A surface rich in arginine and lysine poses a chemical problem for any binder. These side chains are charged at the tip, greasy along the stem and already comfortable in water, so a partner has to repay the cost of burying them. The site considered here, on a GrpB family protein from Bacillales, mixes such residues with prolines and hydrophobic side chains. All structures and binding effects described here are predicted by a model, and none is an experimental finding.

The target sequence is: MYDPNWVELREYTPSWVEEFNKEKMVICDALGYTALNIHHVGSTSIPCLASKPIIDIIVGIQDINKFKVEDINKLESVDYVFRGNAGVPGRLFFRKGLPRAKFHLSVATLEGAYWNKQIIFRDYLRTHPNDAKEYQDLKVKLAHQYVNDRATYTNLKDPLIKSILEKAYLWRPPLSEK

The starting design, a 66-residue minibinder, is: QKYSDDDLLEMKKMFLKIAKQYGKYEFDDDDGVIDFILDFLETYDDLDFEDFDYDLHDYFEDDFFF

The binder's third helix makes most of the initial contact. Its D55 forms salt bridges with target R83 and R95, D58 with R95 and R150, and E61 with K52 and R150, while Y54 lies against target Y2, P4, R95, P99 and R100. Each candidate is made from the best design so far, called the parent, and compared with it. Mutations always refer to the binder.

Y22S/T43M/F65N in the binder is expected to lower affinity for the target. In the parent, Y22 of the first helix rests on target A151 and T154, and T43 of the second hydrogen-bonds to target R83 and the backbone of F82. F65, in the tail, has no steady partner. Serine gives up a ring and methionine a hydroxyl, and either loss could matter, but the candidate has no reliable pose to inspect. The parent stays.

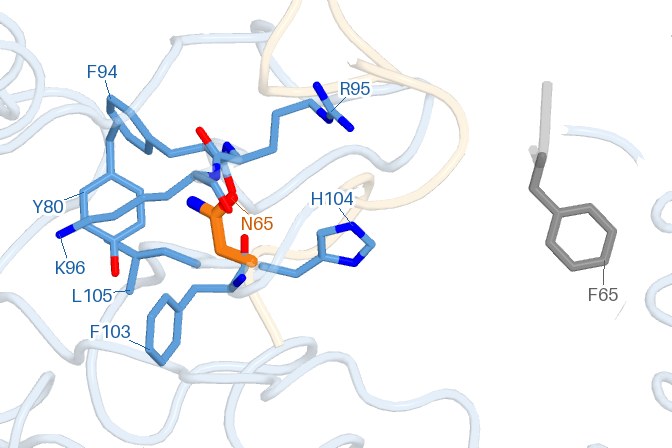
F65N laid onto the parent's pose, with the old side chain gray, the new one orange and target residues, including F94, R95 and H104, blue. Each close-up shows one of several predicted models, with close polar atoms joined by dashes; the text counts only contacts that most of the models share.

Where H57N/F65N is made, predicted affinity slips. H57 of the third helix had packed against target P4 and R150, and asparagine keeps some of its polarity without the flat ring. The model cannot place this candidate with confidence, and the pair alone does not tell us which mutation is responsible.

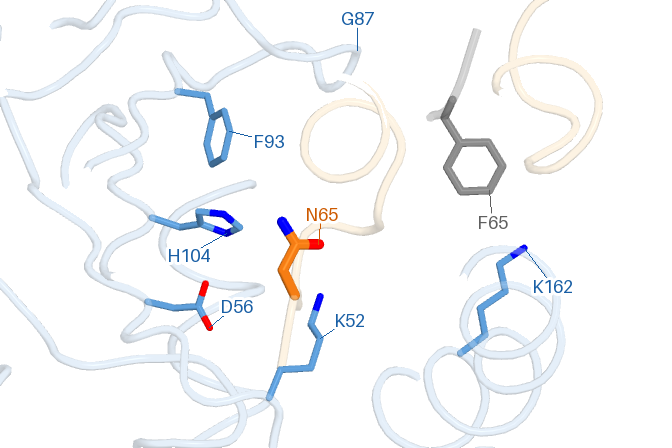
F65N superimposed on the parent's pose, with target K52, F93 and H104 among the residues drawn.

As far as binding the target goes, Y22E/T43I is predicted to be detrimental. Glutamate brings a charge to where the tyrosine covered target A151 and T154. Isoleucine is branched like threonine but cannot make its side-chain hydrogen bonds. Again no trustworthy pose emerges, so both explanations remain guesses.

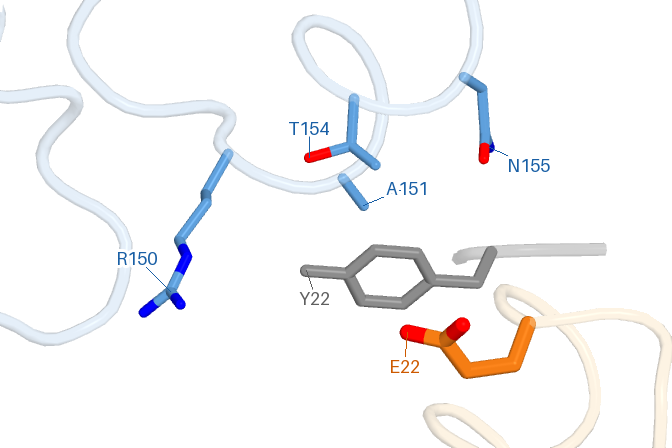
Y22E laid onto the parent's pose beside target R150, A151, T154 and N155.

For the Y22I/D62Y variant, the computed strength of binding shrinks, and its placement is uncertain. Isoleucine keeps position 22 hydrophobic but loses the broad aromatic face, while tyrosine adds bulk at a third-helix position that had no steady contact. Every replacement of Y22 so far has fared worse, which suggests that the ring matters, though none has been made alone.

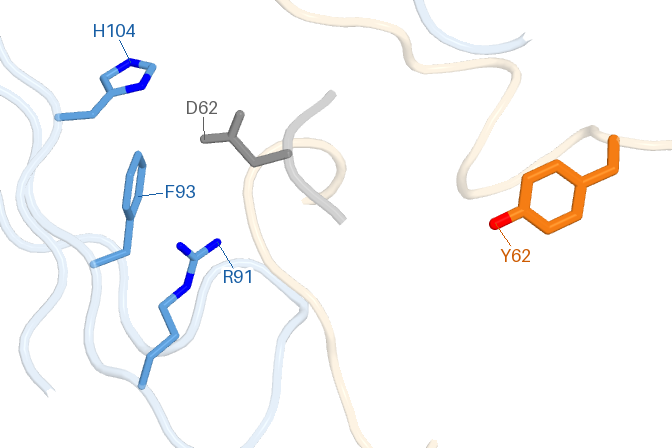
D62Y laid onto the parent's pose near target R91, F93 and H104.

After Y44D, the binder is predicted to hold the target more loosely than the parent does. Y44, in the loop after the second helix, had packed on target V81 and R83. An aspartate near an arginine looks attractive on paper, yet this candidate finds no confident pose. In this parent, the added charge apparently does not make up for the lost packing.

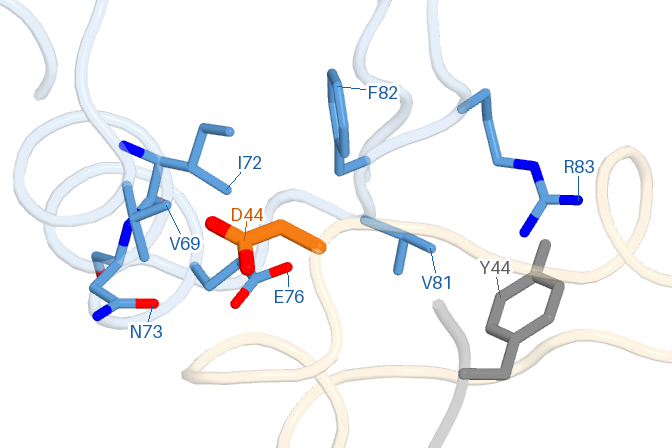
Y44D superimposed on the parent's pose, with target V81, F82 and R83 among the residues shown.

Y59R/D62S is expected to leave affinity for the target about intact. In the third helix, Y59 had touched target A86, and the arginine touches neighboring G87 instead. S62 only grazes target T154 and D158. Binder D51 loses its packing on target P99, and D58 its packing on H104. These changes seem to add up to little, and the parent is kept.

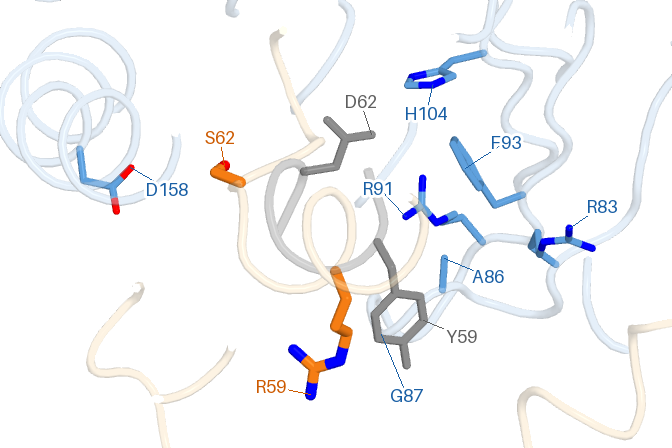
Y59R/D62S with nearby target residues, including A86, G87 and D158.

Where F65N is made alone, modelled affinity is roughly preserved. The previously unengaged tail position now packs on target T154 and makes a backbone hydrogen bond with K52, while packing on target R83, R95 and P99 thins elsewhere. The mutation is not carried forward, but it is a useful control: it points to H57N as the likelier cause of the earlier H57N/F65N result.

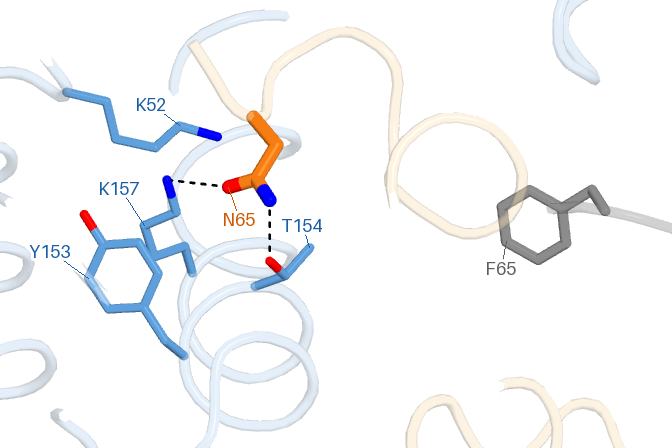
F65N with the old binder laid onto the new pose, beside target K52, Y153, T154 and K157.

For binding the target, Y44D/D55E/D62S is predicted to be beneficial, and this candidate becomes the parent. The pose shifts. D44 still touches target V81 and now forms salt bridges with R83 and R95. E55, one methylene longer than aspartate, keeps its bridges to those same arginines. S62, at a formerly idle position, hydrogen-bonds to target R91 and packs on F93, and binder F66 reaches target F121. Notice that Y44D fared worse alone and D62S made no evident difference alongside Y59R. D55E has not been isolated, so the credit belongs to the combination, which may let the binder sit differently against the arginines.

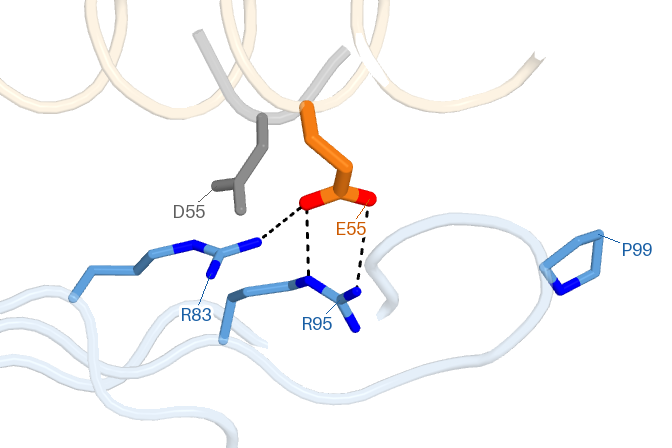
D55E beside target R83, R95 and P99.

With F40V, the predicted strength of binding shrinks. F40, in the second helix, had packed on target R83 and made a backbone hydrogen bond with it; valine retains only the packing. Binder Y54 and Y59 also lose contact with target R150 and R83 respectively, although Y54 regains P99 and D58 its bridge to R95. The smaller side chain may support this pose less well, and F40 stays.

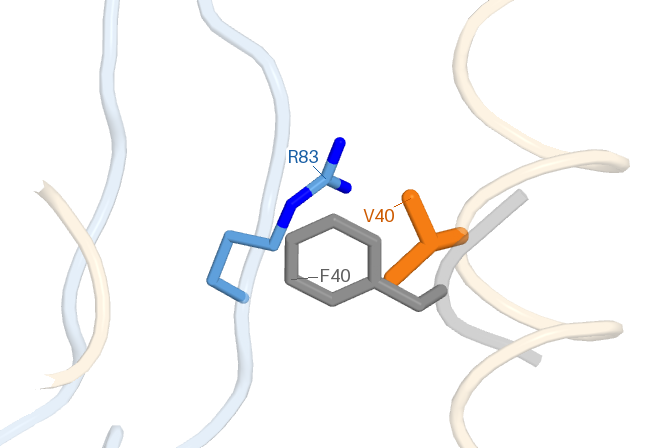
F40V next to target R83.

After F66Y, the binder is expected to hold on about as tightly as the parent does. The terminal F66 lies in a largely hydrophobic patch formed by target K117, Q118, F121, I161 and L165. Tyrosine keeps most of that packing, loses L165 and adds backbone hydrogen bonds involving target S43 and Y135. The exchange looks even, and the parent is unchanged.

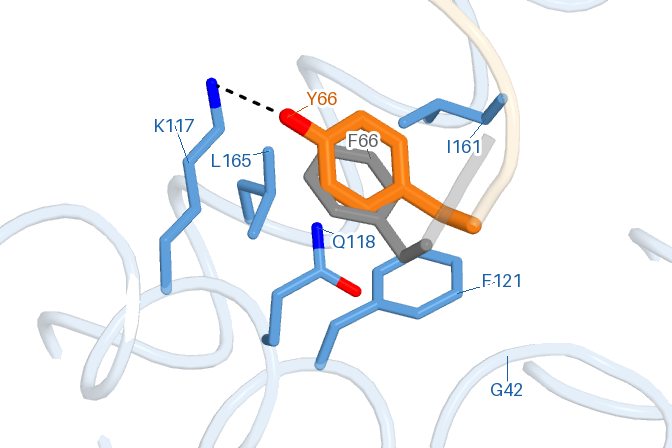
F66Y among target G42, K117, Q118, F121, I161 and L165.

D53E is expected to raise affinity for the target, and it is carried forward. This third-helix position still packs on target P4 and now also hydrogen-bonds to N5, plausibly because glutamate carries the same charge farther out. The surroundings adjust too. Binder F36 takes over from F40 in packing on target R83, T43 meets V81, D44 gives up its bridge to R83, and Y54 leaves Y2.

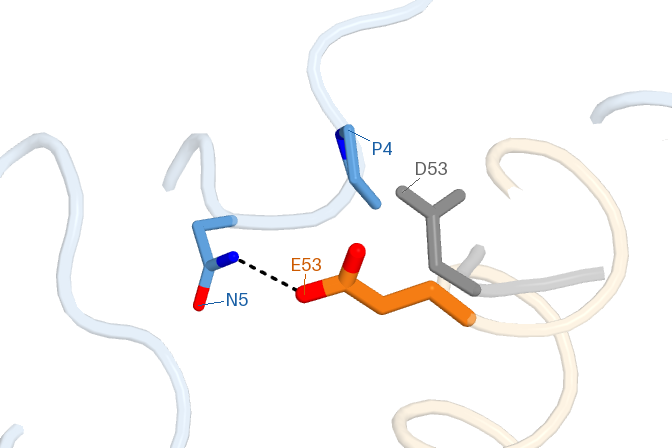
D53E beside target P4 and N5.

Where F40V/E50D is made, computed affinity climbs, giving a new parent. F40 by now only brushes target R83, whereas valine packs against it. In the third helix, E50 had skimmed target Y2 and P4, and the shorter aspartate settles on P4. Binder Q21 also gains contact with target A151. F40V fared worse earlier, when the phenylalanine had contacts to lose, so either the changed surroundings or E50D could explain the difference.

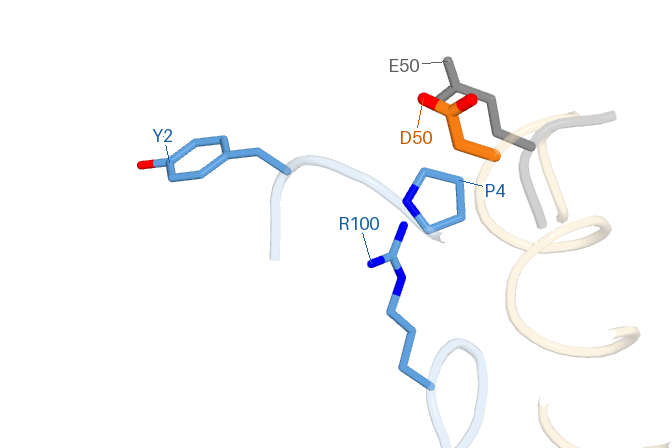
E50D with target Y2, P4 and R100.

As far as predicted binding goes, D44L/E53Y is detrimental. D44 had been barely in reach of target L98, and leucine packs on P99. Y53 covers target P4 and N5 but lacks the glutamate's hydrogen bond. Binder D58 and E61 lose their hydrogen bonds to target H104 and T154, though F66 gains a backbone bond with K139. Trading polar contacts and negative charge for packing seems a poor bargain on this basic surface, and the parent stands.

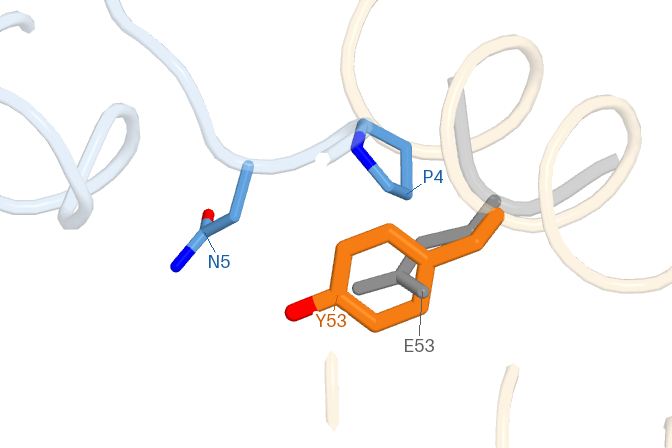
E53Y against target P4 and N5.

For the D45P/D63A variant, the modelled strength of binding grows, and both mutations are kept. The contacts do not explain why. Loop position 45 has no steady partner before or after, A63 only grazes target A86, V88 and R91 where D63 had packed on V88, and binder E61 loses its hydrogen bond to target T154. Proline may stiffen the loop and alanine may stabilize the third helix, but that is inference from general chemistry.

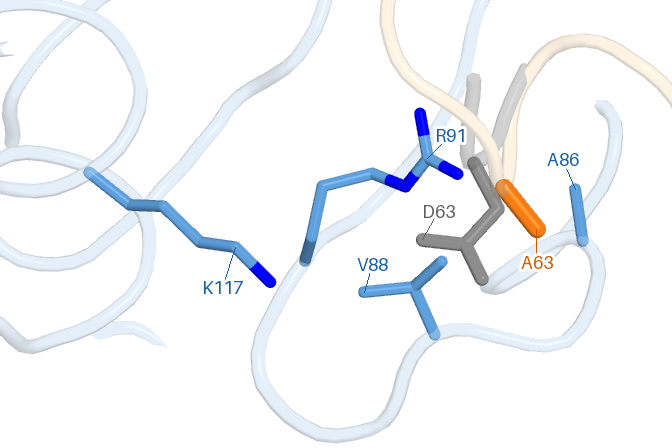
D63A near target A86, V88, R91 and K117.

After D51K/E55R/D58A, the binder is predicted to hold the target far more loosely than the parent does. In the parent, these third-helix residues all form salt bridges: D51 with target R100, E55 with R83 and R95, and D58 with K52 and R150. D58 also hydrogen-bonds to target H104. Reversing two charges and deleting the third leaves no credible pose, most likely because attraction has turned into repulsion. The individual shares cannot be separated.

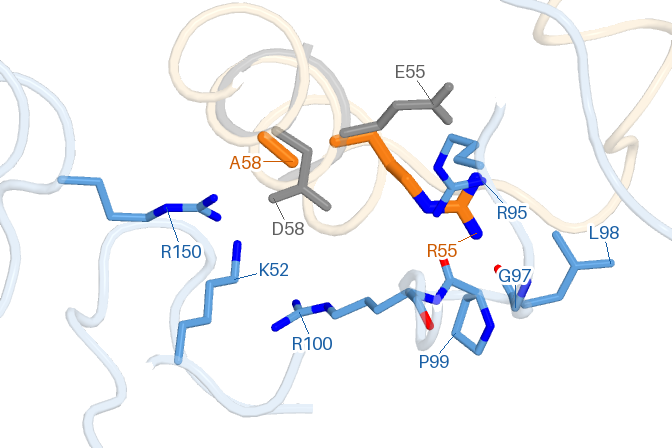
E55R and D58A laid onto the parent's pose, with target K52, R95, R100 and R150 among the residues drawn.

F65Y is expected to leave affinity essentially intact. In this parent it is F65 that occupies the target patch once held by F66. Tyrosine hydrogen-bonds to target K117 and keeps packing on K117 and I161, but lets go of Q118, F121 and L165. A polar gain seems to offset the lost packing, and the parent is retained.

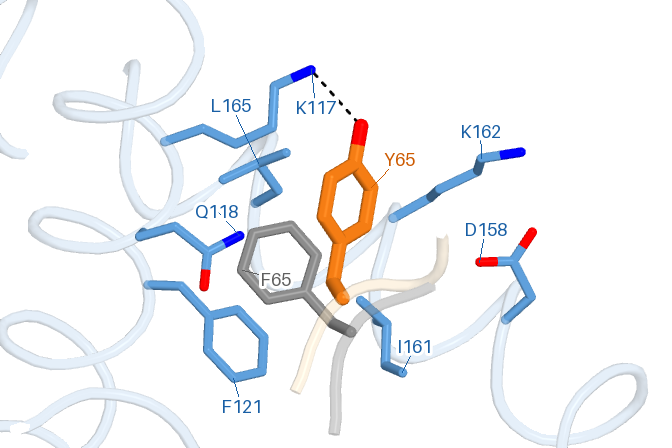
F65Y with surrounding target residues, including K117, F121, I161 and L165.

The best design overall carries F40V/Y44D/D45P/E50D/D53E/D55E/D62S/D63A. It is predicted to bind far better than the start, with a confidently modelled interface.

Its sequence is: QKYSDDDLLEMKKMFLKIAKQYGKYEFDDDDGVIDFILDVLETDPDLDFDDFEYELHDYFESAFFF

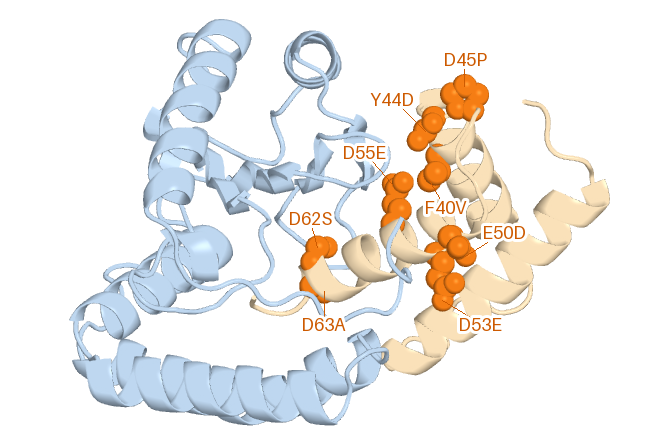
The final complex, with the target pale blue, the binder pale orange and the side chains that differ from the start as orange spheres.

For this target, the predictions favor a helix that presents carboxylates to the basic residues: binder D51 to target R100, E55 to R83 and R95, and D58 and E61 to K52 and R150. Beside them, glutamate at 53 reaches target N5, and a small serine at 62 fits against R91 and F93. Rings supply much of the packing, with binder Y54 on target P4 and R150, H57 on R150, and Y22 on A151 and T154, while T43 offers a hydroxyl to target R83. The patch around target F121 and I161 accepts an aromatic residue from the tail, with no predicted advantage for tyrosine over phenylalanine.

Above all, the predictions disfavor stripping or reversing the central acidic charges. They also argue against replacing Y22, T43 or H57, or trading D44 and E53 for bulky uncharged residues, although that evidence comes from combined mutations. Positions 40 and 44 depend on context, so a mutation there is best judged together with its neighbors and the current pose.